# Editing a nanobody against a DUF1659 domain-containing protein

The nanobody covers a largely nonpolar helical face of a DUF1659 domain-containing protein from Bacillaceae, along with a neighboring strand and loop that carry lysine and arginine side chains. All structures and binding outcomes here are computed estimates, and none has been measured.

Target sequence: MAQEMLQASKMKLVFDYGVDEDNQPIHKTKTFNRIRLNAPADQLYQAATAIGSLSTQPLWNIERNDTYQIGE

Starting nanobody: QVQLVESGGGLVQPGGSLRLSCAASGFSSSTYRPYLMGWFRQAPGQGLEAVAAIYELLNITYYADSVKGRFTISRDNSKNTLYLQMNSLRAEDTAVYYCAAQRPLPTSGSNSFQYWGQGTLVTVSS

The two are predicted to dock like this:
Amino acid sequence: MAQEMLQASKMKLVFDYGVDEDNQPIHKTKTFNRIRLNAPADQLYQAATAIGSLSTQPLWNIERNDTYQIGE
Amino acid sequence: QVQLVESGGGLVQPGGSLRLSCAASGFSSSTYRPYLMGWFRQAPGQGLEAVAAIYELLNITYYADSVKGRFTISRDNSKNTLYLQMNSLRAEDTAVYYCAAQRPLPTSGSNSFQYWGQGTLVTVSS
């Protein structure tokens, strides 16, 4: 049976920059590469909200991107 | 109780360097690493500006755009000390610099820094 092995984690903070002239949302991201593997979501949320509060733009979304190698 | 004491401020010429230190005490023997630590600054007549922050447990480092590439935040856990290496200093970097810490595991609501040092003055002038 195939297994997955966590290789890398990133956290992305998405900030709300309002809307463009066509009323479409403008979102910009700040990406943190090589964050601790298997970090608990509560710790990531705390860090993201604390760091996001340092921005003048509101934090819109917090994403974790994990990369797995699939193998046997 | 956590206490933070800054040092290393002073007068420096434009283009020069300084290293600020923040000695932290009052942590339990096992828990210093989980704090989000940061440097803030306030120039005369200006509001407080976040400069840099580190959450070492998660391998996260933040820099304000105004200092990125010139300043480096770091942490020595064996000495419970936070550093800010400031290179290529400009007159605009003149400010009182504060060390701050945020407790880990606030269960809800608060994203503010709870512990602050008294500040150390950095003056960049010819």
């Amino acid at each position: 049976m195939a297994q997955e092995m966590l290789q890398a984690s990133k956290m992305k903070l998405v900030f709300d920059y309002g809307v463009d002239e066509d009323n479409q949302p403008i979102h910009k991201t700040k990406t943190f590469n090589r964050i601790r593997l298997n970090a608990p979501a509560d710790q990531l949320y705390q860090a993201a909200t604390a760091i996001g509060s340092l921005s003048t733009q509101p934090l819109w979304n917090i994403e974790r991107n994990d990369t797995y190698q699939i193998g046997e | 109780q956590v206490q933070l004491v800054e040092s290393g401020g002073g007068l420096v010429q434009p283009g020069g360097s300084l290293r600020l230190s923040c000695a932290a005490s009052g942590f339990s023997s096992s828990t210093y690493r989980p704090y989000l630590m940061g440097w803030f600054r306030q120039a005369p007549g200006q509001g407080l500006e976040a400069v840099a922050a580190i959450y070492e447990l998660l391998n996260i480092t933040y820099y304000a755009d105004s200092v990125k590439g010139r300043f480096t935040i770091s942490r020595d856990n064996s000495k419970n000390t936070l550093y800010l290496q400031m290179n290529s200093l400009r007159a605009e970097d003149t400010a009182v610099y504060y060390c701050a810490a945020q407790r880990p595991l606030p269960t809800s609501g608060s994203n503010s820094f709870q512990y602050w040092g008294q500040g150390t003055l950095v003056t960049v002038s010819s």

Residues are numbered sequentially along each chain, without an antibody numbering scheme. Each variant is made from the running best and compared with it, beginning with the starting nanobody.

## Q102Y and P106T

Q: In the binder's CDR3, Q102 grazes target Q46 and A50, while P106 has no lasting contact. What happens with Q102Y and P106T?

A: The pair is expected to make little difference and is not kept. Y102 rests against target A50, and T106 stays free. Binder L105 gains contact with target Q43, but binder I60 loses target I35, so the changes may offset each other.

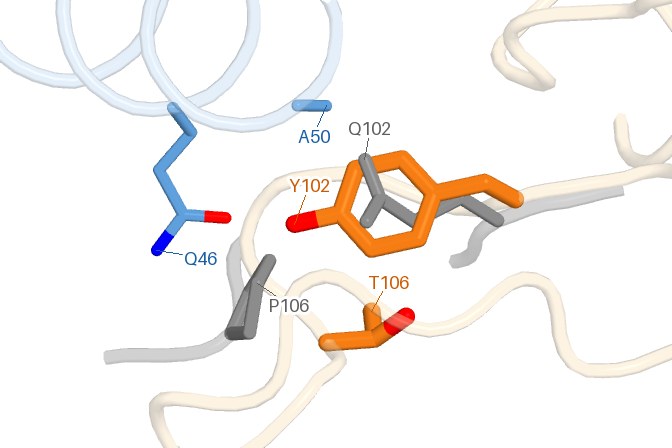
Q102Y and P106T are shown with target Q46 and A50, with old side chains in gray, new ones in orange and target residues in blue. Only one of the repeated predictions is pictured each time, with dashes for its possible hydrogen bonds; the text counts only contacts that most of the models share.

## L58Y

Q: Binder L58, in CDR2, forms a backbone-to-backbone hydrogen bond with target R36 and lies against target Q43 and L44. How does L58Y fare?

A: It is expected to hurt badly, so leucine stays. The variant has no reliable predicted placement on the target. A plausible reason is that this spot suits a compact nonpolar side chain, and a bulky ring would push the bonded backbones apart.

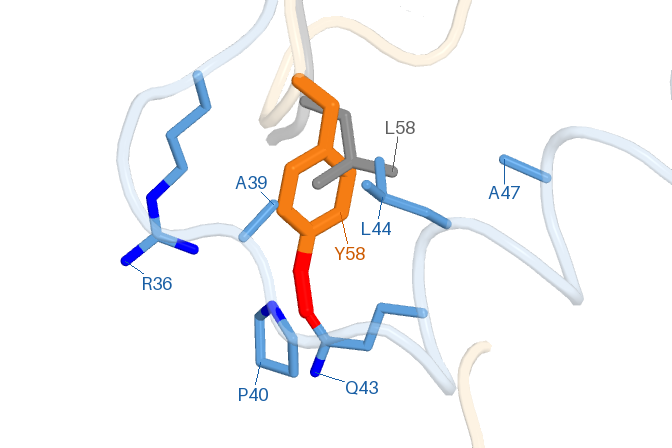
L58Y is shown with target R36, A39, P40, Q43, L44 and A47.

## L57D and L58Y

Q: Next door in CDR2, binder L57 only brushes target R36. What if L57D accompanies L58Y, which replaces the leucine touching target R36, Q43 and L44?

A: Together they are expected to hurt greatly, and both are dropped. No convincing complex emerges. Aspartate can pair with arginine in principle, but it does not rescue the tyrosine here, and its own effect cannot be separated out.

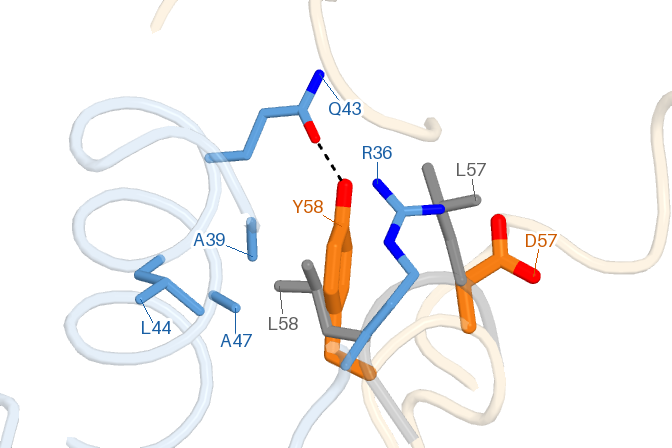
L57D and L58Y are shown with target R36, A39, Q43, L44 and A47.

## Y62T

Q: The binder's CDR2 residue Y62 lies against target K30, I51 and L54. What does Y62T do?

A: Threonine is expected to hurt, and tyrosine is retained. The binder's position becomes uncertain. A short side chain probably cannot span the target's strand and helix as the aromatic ring does.

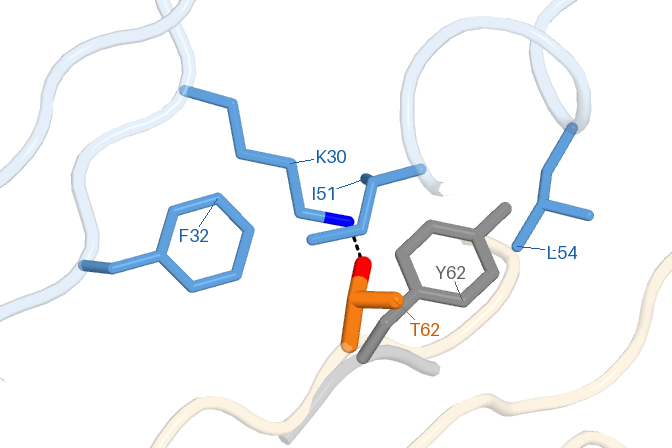
Y62T is shown with target K30, F32, I51 and L54.

## Y55R and N111Y

Q: Binder Y55, in CDR2, covers target A47. Binder N111, in CDR3, touches target T49 and hydrogen-bonds to its backbone. What follows from Y55R with N111Y?

A: This variant is expected to hurt severely and is discarded. Its placement is too uncertain to assign contacts. Arginine may put a charge on a nonpolar patch, or tyrosine may crowd the helix, but neither edit can be singled out.

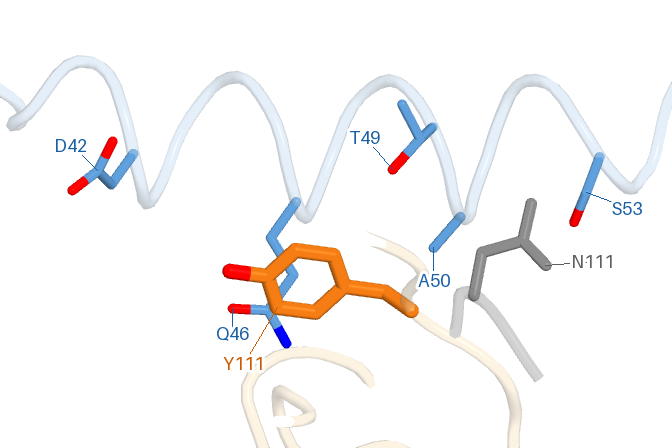
N111Y is shown with target D42, Q46, T49, A50 and S53, with the variant laid onto the earlier design's pose.

## Y55H

Q: What if the binder's Y55, over target A47, is edited alone, as Y55H?

A: The edit is expected to hurt, so Y55 remains. The prediction settles on no dependable arrangement. Histidine is smaller and more polar than tyrosine, which suggests that the target's alanine is better covered by a broad, uncharged ring.

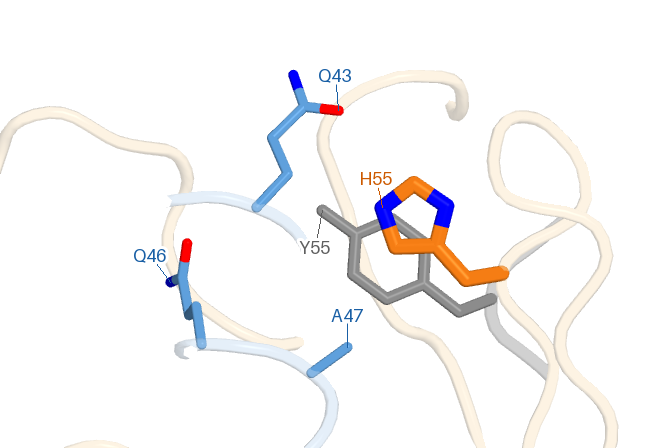
Y55H is shown with target Q43, Q46 and A47.

## P106N

Q: Binder P106, in CDR3, makes no consistent contact with the target. What comes of P106N?

A: No real change is expected, and proline stays. Asparagine also finds no partner, although binder L105 picks up target Q43. Position 106 probably tolerates substitution because it lies outside the interface.

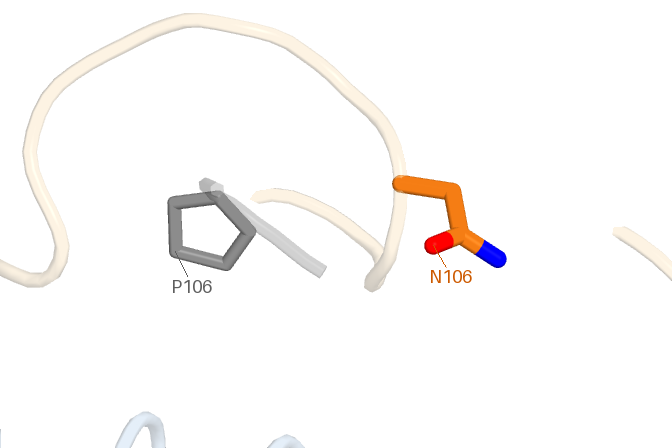
P106N is shown with the old binder laid onto the new pose and no target residue near enough to draw.

## L57Y

Q: Binder L57 sits in CDR2, just within reach of target R36. How does L57Y fare?

A: It is expected to help, and this variant becomes the running best. Y57 hydrogen-bonds to target R36 and lies against both R36 and Q43, while binder Q102 settles against target Q46. In this design, the longer ring and its hydroxyl seem to engage a polar rim that leucine hardly reaches.

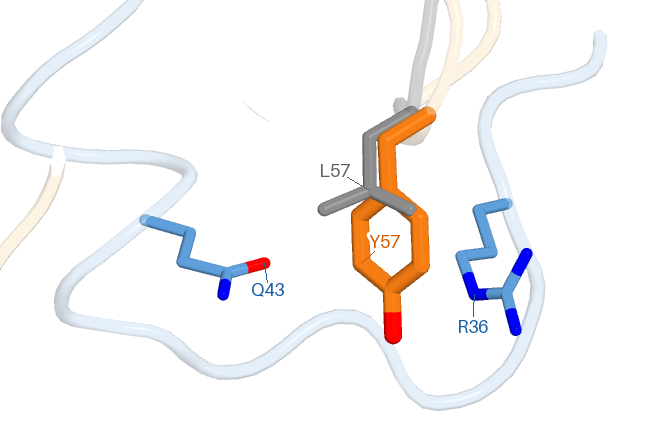
L57Y is shown with target R36 and Q43.

## L58Y and I60W

Q: In the starting CDR2, binder L58 meets target R36, Q43 and L44, and binder I60 meets target F32 and I35. With Y57 in place, what do L58Y and I60W do?

A: They are expected to hurt a great deal, and neither is carried forward. The binder cannot be placed with confidence. Two larger rings may overfill the interface, but L58Y alone was similarly damaging, so little can be concluded about tryptophan.

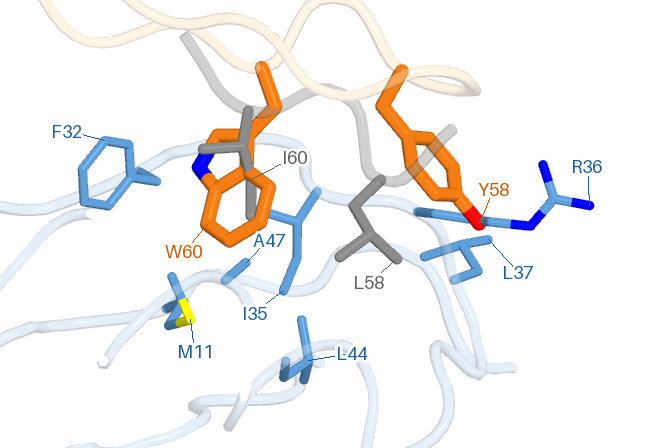
L58Y and I60W are shown with target M11, F32, I35, R36, L37, L44 and A47, with the variant laid onto the earlier design's pose.

## P34R and P104L

Q: Binder P34, in CDR1, has no stable target contact, and binder P104, in CDR3, skims target Q46. What happens with P34R and P104L?

A: The pair is expected to help greatly, and both join L57Y in the running best. Binder L104 lies across target Q46, A47 and A50, while the binder's R34 finds no steady partner. Binder I60 gains target I51, and binder F113 gains target L54. In exchange, binder L58 loses target Q43, and target Q46 loses its packing with binder Q102 and its hydrogen bond to the backbone of binder R103.

Leucine covering the helix's small alanines is a plausible explanation. However, removing either proline could also reshape a loop, so the credit belongs to the pair.

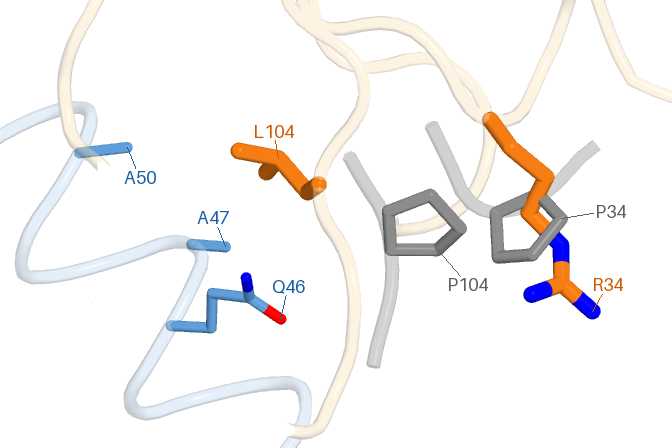
P104L and P34R are shown with target Q46, A47 and A50.

## L105W

Q: Binder L105, in CDR3, hydrogen-bonds through its backbone to target Q46. What is the effect of L105W?

A: Predicted binding stays about level, and leucine is kept. W105 leans on target Q43, but the hydrogen bond disappears and binder L104 loses target Q46. The larger ring appears to trade one contact for others.

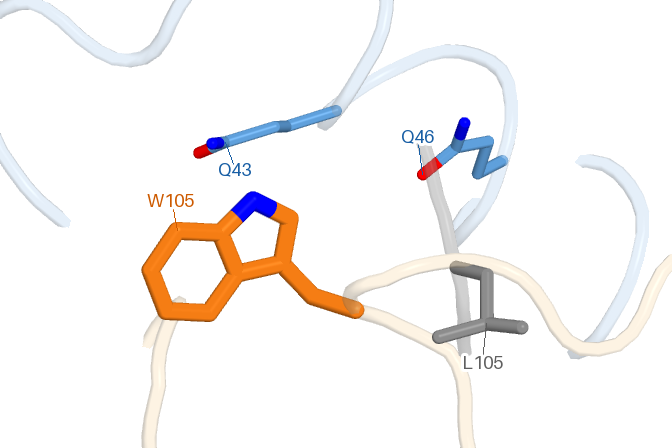
L105W is shown with target Q43 and Q46.

## Y57L and T61E

Q: In CDR2, binder Y57 now rests on target R36 and Q43 without its earlier hydrogen bond, and binder T61 grazes target F32. What about Y57L with T61E?

A: The variant is expected neither to help nor to hurt, and it is set aside. L57 only brushes target R36 and Q43, and E61 remains at the edge of target F32. Binder L58 regains target Q43, perhaps compensating for the lost ring, while binder L105 loses its bond to target Q46.

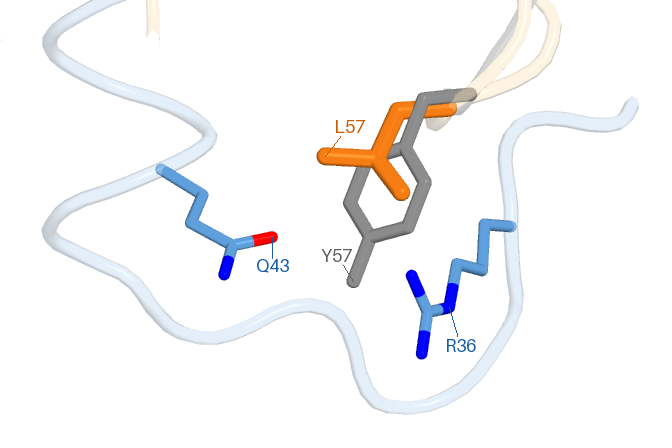
Y57L is shown with target R36 and Q43.

## T61I and N111T

Q: Binder T61 lightly touches target F32, and binder N111 now only skims target T49, A50 and S53. How do T61I in CDR2 and N111T in CDR3 fare?

A: Little effect is expected, so the running best stands. I61 still just reaches target F32, and T111 has no regular contact. Both positions seem peripheral in this design, with polar, charged and nonpolar side chains all tolerated at 61.

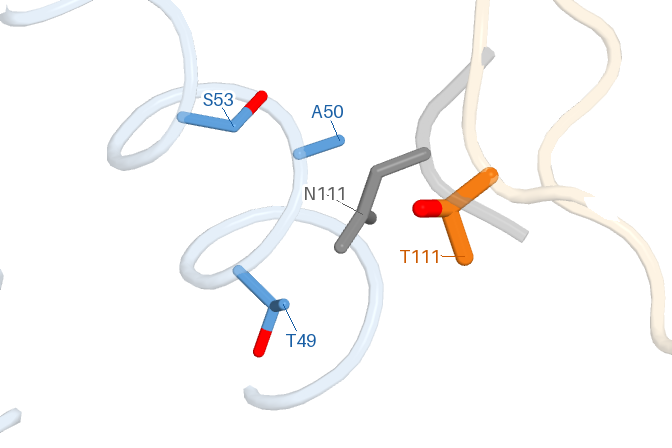
N111T is shown with target T49, A50 and S53.

## Y57V

Q: What happens when Y57V replaces the binder's CDR2 ring lying against target R36 and Q43?

A: The edit is expected to be roughly neutral and is not adopted. Valine makes only glancing contact with those two residues, while binder L58 again takes up target Q43. The interface may depend less on Y57 now that P34R and P104L are present.

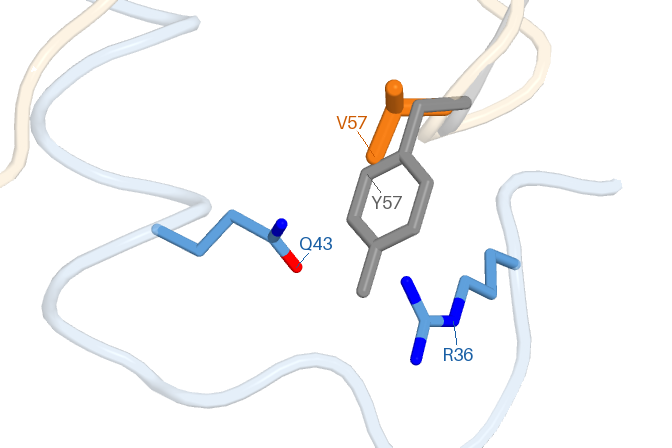
Y57V is shown with target R36 and Q43.

## Y57L

Q: What does Y57L do alone, restoring the binder's original leucine where tyrosine touches target R36 and Q43?

A: Expected binding is much the same, and Y57 stays. Leucine scarcely reaches either residue, binder L58 recovers target Q43, and binder L105 loses its bond to target Q46. The tyrosine's earlier predicted advantage apparently depends on the surrounding design.

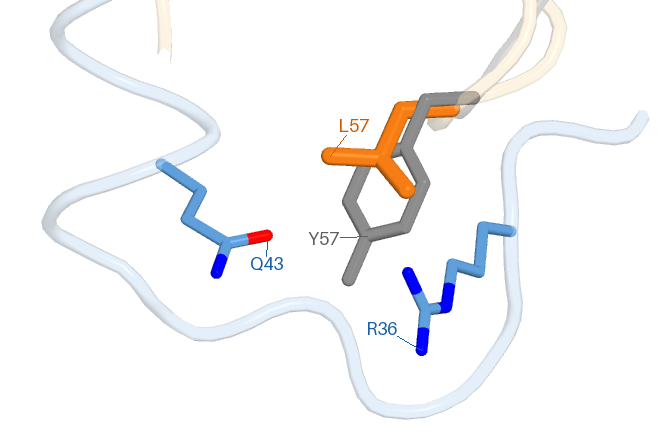
Y57L is shown with target R36 and Q43.

## L58D

Q: Binder L58, in CDR2, keeps its backbone hydrogen bond with target R36 and now nestles against target R36 and L44. What does L58D do?

A: Aspartate is expected to hurt sharply and is rejected. No trustworthy bound arrangement is predicted. Despite the nearby arginine, burying a charge beside target L44 is probably costly. Together with the tyrosine variants, this suggests that both shape and nonpolar character matter here.

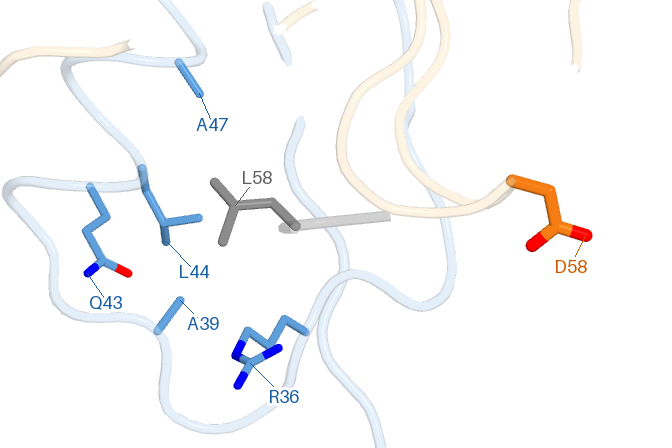
L58D is shown with target R36, A39, Q43, L44 and A47, with the variant laid onto the earlier design's pose.

## P34R, L57Y and P104L together

The overall best design carries P34R, L57Y and P104L. Together these edits are expected to help greatly relative to the start, though the modelled interface is only moderately certain.

Final nanobody: QVQLVESGGGLVQPGGSLRLSCAASGFSSSTYRRYLMGWFRQAPGQGLEAVAAIYEYLNITYYADSVKGRFTISRDNSKNTLYLQMNSLRAEDTAVYYCAAQRLLPTSGSNSFQYWGQGTLVTVSS

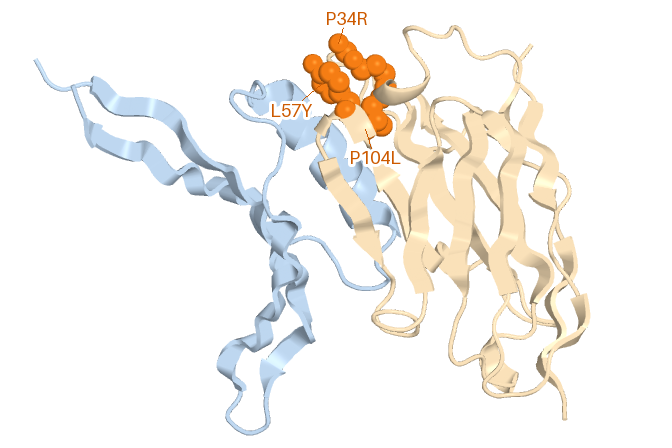
The whole final complex is shown with the target in pale blue, the binder in pale orange and the side chains that differ from the start as orange spheres.

## What this target wants from a binder

The predictions favor a closely fitted CDR2. Binder position 58 suits leucine, with its backbone bonded to target R36 and its side chain against target L44. Broad tyrosine rings are favored at binder 55, over target A47, and at binder 62, across target K30, I51 and L54. Binder I60 adds nonpolar contact with target M11, F32 and I51.

They also favor nonpolar cover along the helix, including binder L104 over target A47 and A50, although that edit is tested only alongside P34R. In the final model, binder L36, F40, A50 and F113 extend this cover, and binder D65 forms a salt bridge with target K30, but no variant tests these positions.

Binder positions 61, 102, 105 and 106 tolerate the substitutions tried, as does 57 once P34R and P104L are present. The predictions argue against a bulky ring or a negative charge at binder 58, and against smaller, more polar replacements for the tyrosines at 55 and 62.